User: The target is a DUF721 domain-containing protein from a candidate division Zixibacteria bacterium: MAREPEKIGGLIAGYLDKLGFSSRLGKQEAVLHWSEIVGPRIAQETQAVRIDGDTLVVKVTQAAWRQQLSFLKGELLAKLDSKLEKGCIKDIRFI

The starting antibody Fv, its heavy (HC) and light (LC) chains each numbered sequentially: VH: EVQLQQSGPELEKPGASVKISCMASGYTSTDSDMNWVKQSNGKSLEWIGNINLSIGHTRYNQKFKDKATLTVDKSSSTAYMQLKSLTSEDSAVYYCARQRISFSGSNYFDYWGQGTSVTVSS VL: DIVMTQSPATLSVTPGDRVSLSCRASQSVKYYLHWYQQKSHESPRLLIKYATQSVIPSRFSGSGSGSDFTLSINSVEPEDVGVYYCQNSYSSVYTFGSGTKLEIK

Reply: All structures and outcomes here are computed predictions, not laboratory measurements.

User: In trial 1, would HC N52D with HC S102T bind any differently from the starting template?

Reply: Yes, far more weakly, by prediction. In the template, HC Asn52 rests against target Trp65, and HC Ser102 grazes target Ile42, Leu72 and Glu75. The variant cannot be placed reliably, leaving the cause unclear.

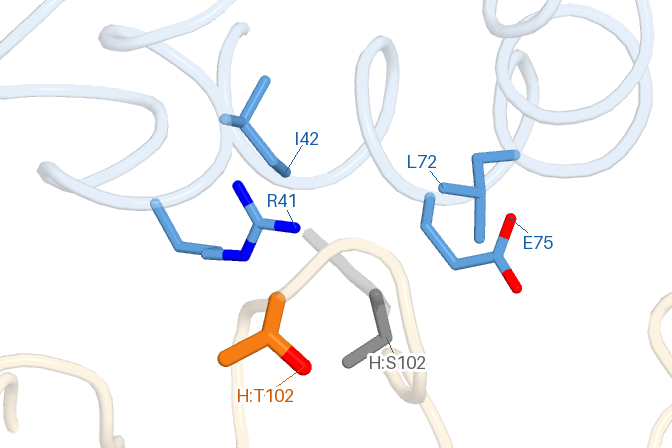
HC S102T with target Arg41, Ile42, Leu72 and Glu75 (old side chain gray, new orange, target blue). Here and below, any dashes link polar atoms that lie close in one sampled model; only those that persist from model to model count as bonds in the text.

User: Does HC R59N with LC Y94F retain, exceed or fall short of the template's binding?

Reply: It is predicted to fall far short, with no dependable pose. HC Arg59 hydrogen-bonds to target Gln44 despite lying near the like-charged target Arg41, which LC Tyr94 brushes. Asparagine may be too short for that bond, though either substitution could be responsible.

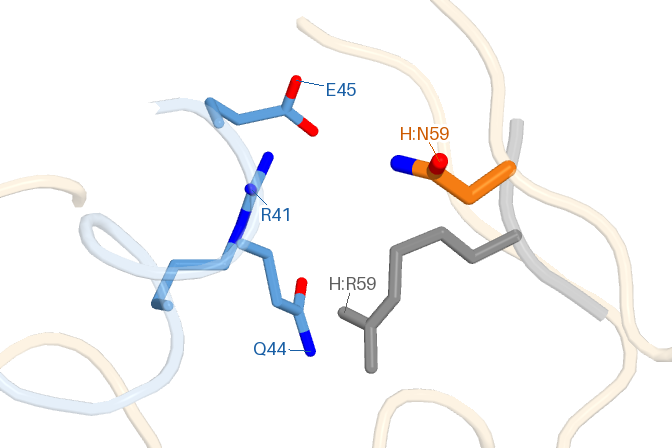
HC R59N with target Arg41, Gln44 and Glu45.

User: How would HC N107E change engagement?

Reply: It strengthens predicted engagement and becomes the template. Like asparagine, glutamate contacts target Pro40 and hydrogen-bonds to Arg41's backbone, but it also reaches Gly39. HC Ser102 gains a hydrogen bond to target Glu75. The extra length probably helps, and negative charge may suit a helix's starting end.

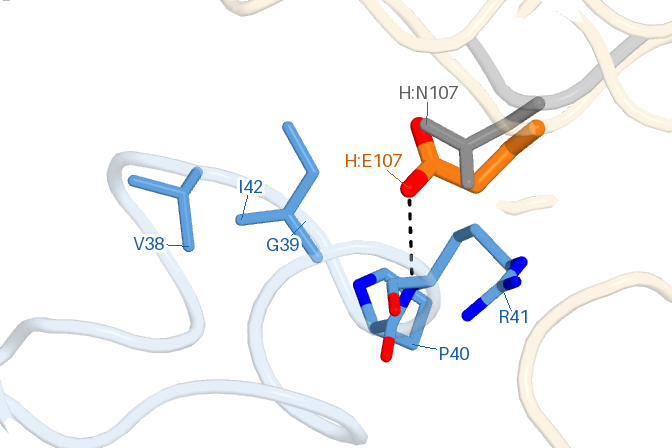
HC N107E with target Val38 through Ile42.

User: Is HC S106G with LC Y31T bad news for binding?

Reply: Yes, predicted binding suffers. HC Ser106 lies against target Arg41 and LC Tyr31 skims target Glu36, while neither smaller replacement holds a contact. HC Glu107 also trades target Gly39 for side-by-side contact with Arg41.

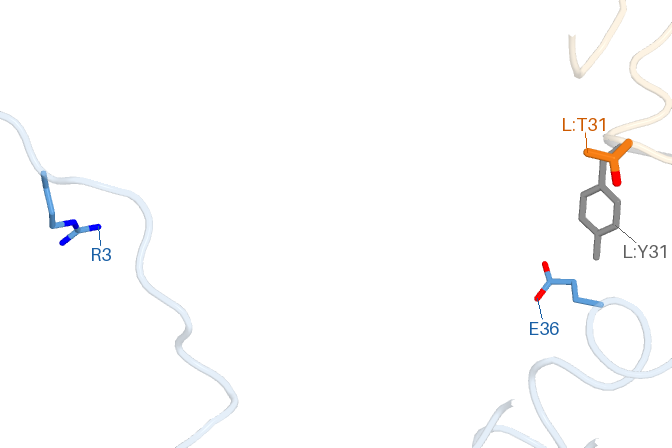
LC Y31T with target Arg3 and Glu36.

User: Does HC I55Q with HC S102D undermine what the template does well?

Reply: Yes, severely in the prediction, and no reliable pose emerges. HC Ile55 nestles against target Ala64, Trp65 and Gln68. HC Ser102 hydrogen-bonds to target Glu75, which could repel an aspartate. Their effects cannot be separated.

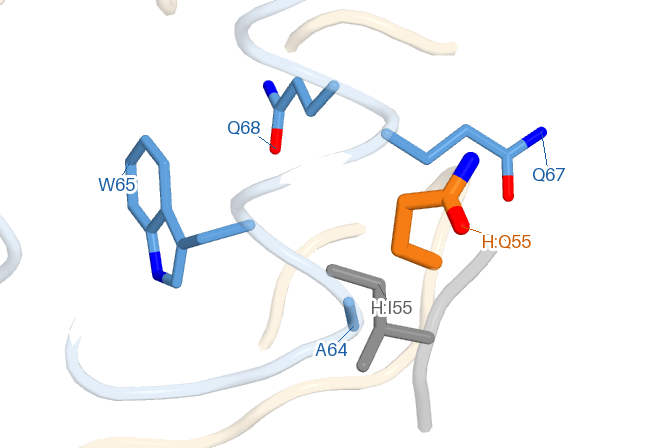
HC I55Q with target Ala64, Trp65, Gln67 and Gln68.

User: Would HC I55E alone bind any differently?

Reply: Yes, it is predicted to bind far more weakly, again with an uncertain pose. This template seems to depend on isoleucine covering target Ala64, Trp65 and Gln68, a job poorly suited to a long, charged side chain.

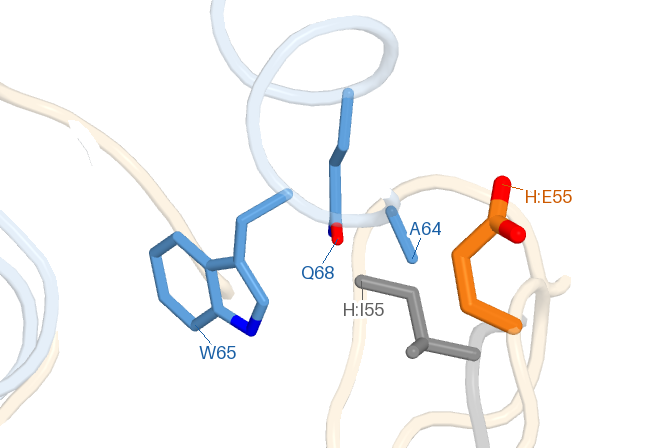
HC I55E with target Ala64, Trp65 and Gln68.

User: Does HC S54T retain, exceed or fall short of the template's binding?

Reply: It retains about the same predicted binding, so the template stays. Serine's hydrogen bond to target Gln68 gives way to threonine packing against that residue, apparently an even trade.

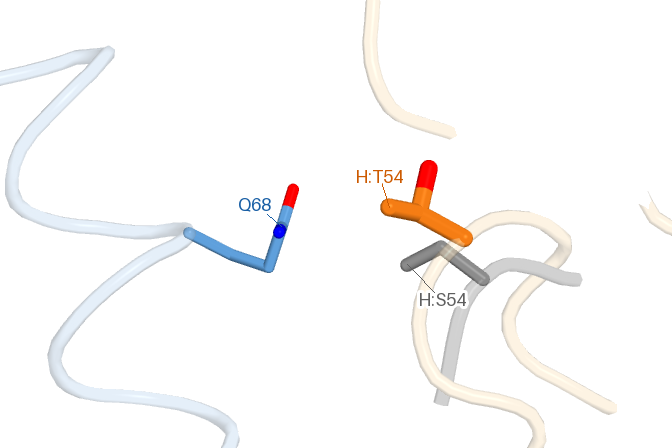
HC S54T with target Gln68.

User: How would HC D31I with HC D33E change engagement?

Reply: Modelled engagement strengthens, and both enter the template. HC Asp31 only grazes target Gln68, whereas isoleucine settles against Gln68 and Leu72. HC Glu33 keeps the salt bridge to target Arg41. HC Asn52 gains a hydrogen bond to target Gln68, while HC Ser102 loses its bond to Glu75. Added hydrophobic contact plausibly helps, but neither substitution is tested alone.

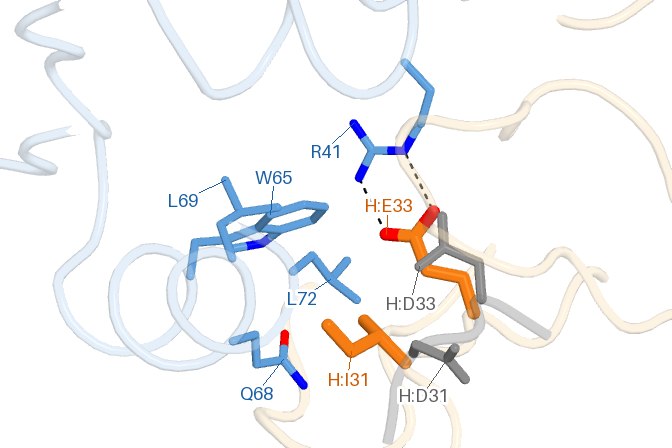
HC D31I and D33E with target Arg41, Trp65, Gln68, Leu69 and Leu72.

User: Is HC I101Y bad news?

Reply: Yes, predicted binding drops sharply. Isoleucine sits against target Ile42 and Trp65, and tyrosine keeps both while adding Arg41 and Leu69. The contacts do not explain the loss; perhaps the bulky, hydroxyl-bearing ring fits poorly.

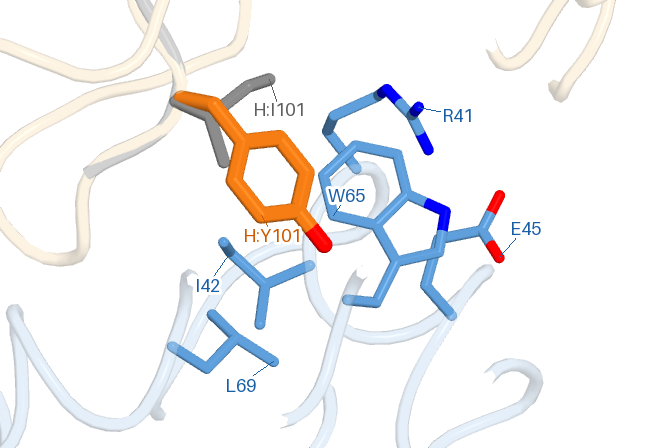
HC I101Y with target Arg41, Ile42, Glu45, Trp65 and Leu69.

User: Does LC Y31M with LC S89I undermine the template?

Reply: Yes, predicted binding weakens. LC Tyr31 leans on target Met1, a contact its replacement loses. LC position 89 skims target Pro40 either way. HC Phe103 also loses its backbone hydrogen bond to target Lys79, so the effect may spread across chains.

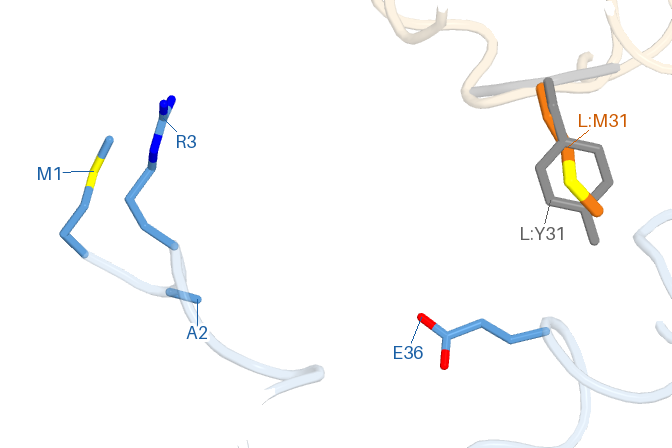
LC Y31M with target Met1, Ala2, Arg3 and Glu36.

User: Would HC E33Q with HC S102G bind any differently?

Reply: Yes, far more weakly in the model. Neutral HC Gln33 loses the salt bridge to target Arg41 and merely brushes Trp65, while HC Gly102 keeps serine's faint contacts. New bonds, including a salt bridge from HC Arg59 to target Glu45, do not compensate. The lost charge is the likelier cause, though unproven.

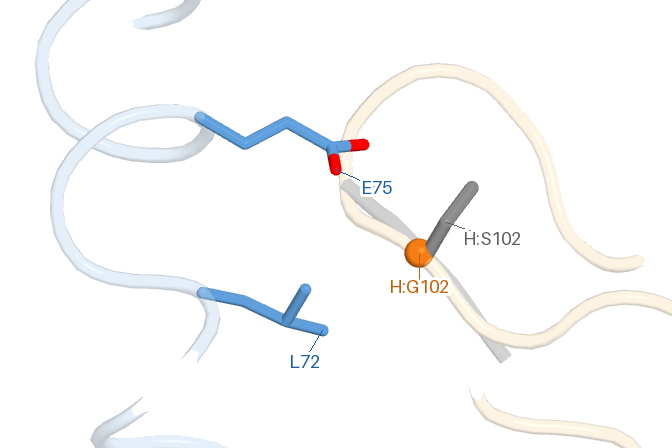
HC S102G with target Leu72 and Glu75.

User: Does HC S106D with LC Y90W retain, exceed or fall short of the template's binding?

Reply: It is predicted to fall short. LC Trp90 meets target Pro40 more fully than tyrosine does, but HC Asp106 loses serine's contact with target Arg41, despite its complementary charge. HC Ile101 also slips off target Ile42. Both HC Ser106 replacements lose that arginine contact, though neither comes alone.

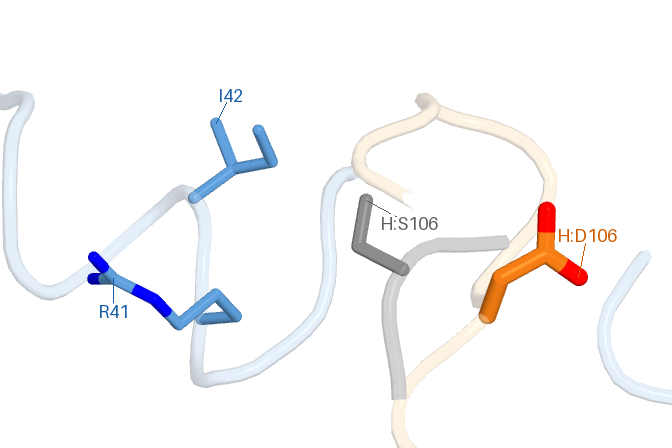
HC S106D with target Arg41 and Ile42.

User: How would HC I31F with HC I55D change engagement?

Reply: Predicted engagement strengthens, making this the template. HC Phe31 keeps target Gln68 and exchanges Leu72 for Trp65 and Leu69. HC Asp55 keeps only target Ala64, and HC Asn52 loses its bond to Gln68. The ring may take over isoleucine's job of covering target Trp65, which could explain why an acid at HC 55 is tolerated here, unlike earlier. Aspartate's shorter length could also matter.

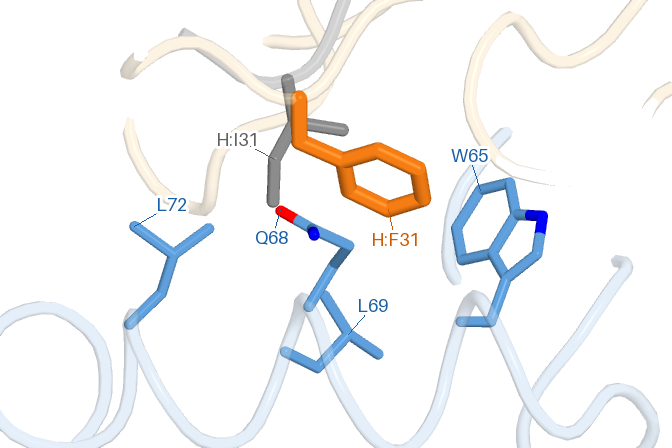
HC I31F with target Trp65, Gln68, Leu69 and Leu72.

User: Is HC E33A with HC E107D bad news?

Reply: Yes, predicted binding falls steeply, with no trustworthy pose. Both glutamates hold target Arg41, HC Glu33 by its charge and HC Glu107 partly by its backbone. Alanine cannot form the salt bridge, and aspartate may lack the reach.

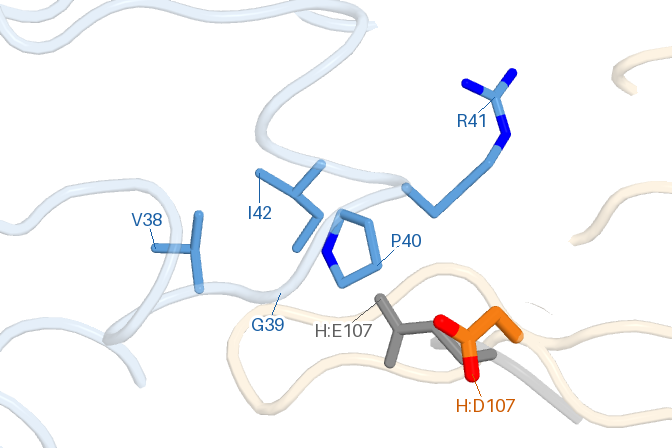
HC E107D, overlaid on the template's pose, with target Val38 through Ile42.

User: Does HC F31P with HC I101L undermine the template?

Reply: Yes, badly, by prediction. HC Pro31 keeps target Gln68 but loses Trp65 and Leu69, while HC Leu101 keeps Trp65 but loses Ile42. New hydrogen bonds to target Gln68 and Glu75 apparently cannot replace that hydrophobic packing.

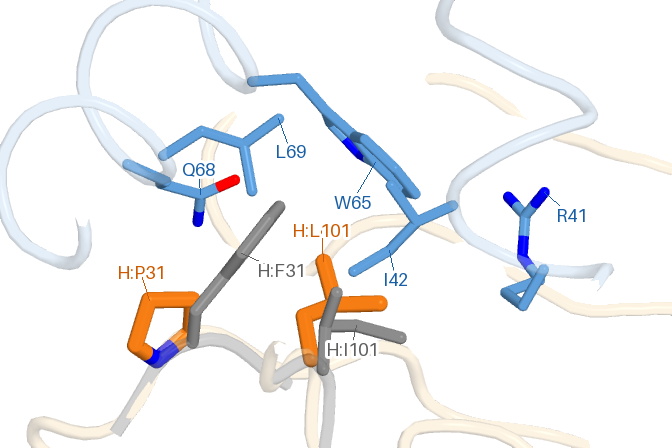
HC F31P and I101L with target Arg41, Ile42, Trp65, Gln68 and Leu69.

User: Would HC S104D with LC Y50F bind any differently?

Reply: Yes, more weakly in the prediction. HC Ser104 hydrogen-bonds to target Glu75 through both backbone and side chain. Aspartate keeps only the backbone bond and brings like charges together. LC position 50 makes no lasting contact either way, so repulsion is the likelier explanation.

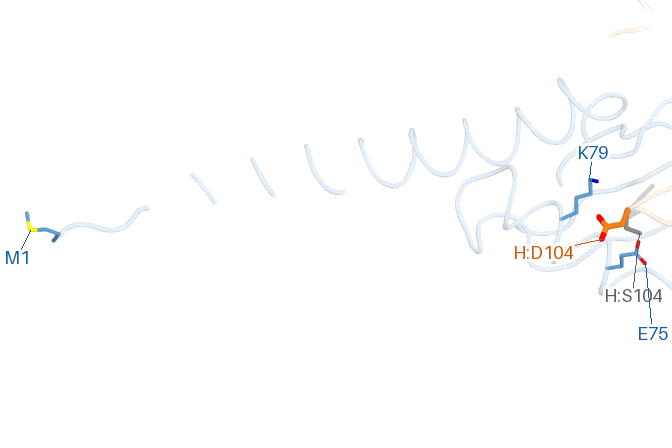
HC S104D with target Met1, Glu75 and Lys79.

User: Which design is best overall, and what does this target want?

Reply: The best carries HC D31F, D33E, I55D and N107E, with a confidently modelled interface and far stronger predicted binding than the start: VH: EVQLQQSGPELEKPGASVKISCMASGYTSTFSEMNWVKQSNGKSLEWIGNINLSDGHTRYNQKFKDKATLTVDKSSSTAYMQLKSLTSEDSAVYYCARQRISFSGSEYFDYWGQGTSVTVSS VL: DIVMTQSPATLSVTPGDRVSLSCRASQSVKYYLHWYQQKSHESPRLLIKYATQSVIPSRFSGSGSGSDFTLSINSVEPEDVGVYYCQNSYSSVYTFGSGTKLEIK

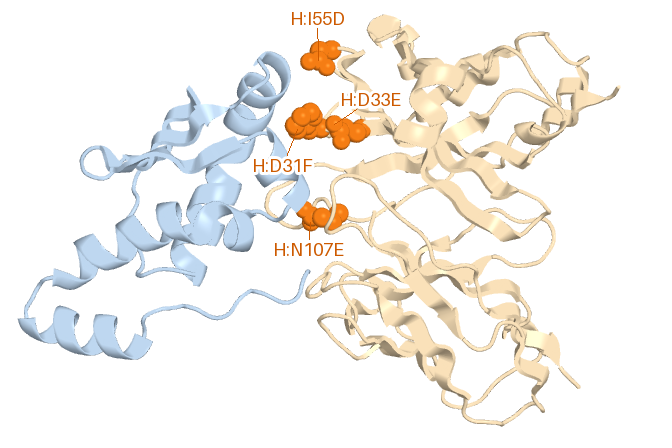
The final complex, with target pale blue, binder pale orange and substituted side chains as orange spheres.

The predictions favor an acid at HC 33 to pair with target Arg41, and glutamate at HC 107 to meet its backbone. HC Ser106 and LC Tyr32 support this region.

They also favor hydrophobic cover: HC Phe31 over target Trp65 and Leu69, HC Ile101 against Ile42 and Trp65, and HC Phe103, never varied, among Val38, Ile42, Leu69, Leu72 and Leu76. Beside target Glu75, a neutral hydrogen-bond donor such as HC Ser104 appears suitable.

They argue against removing the charge at HC 33, putting tyrosine at HC 101, placing acids near target Glu75, or making HC 55 polar without other cover for target Trp65. Much of this rests on paired substitutions, so individual contributions remain uncertain.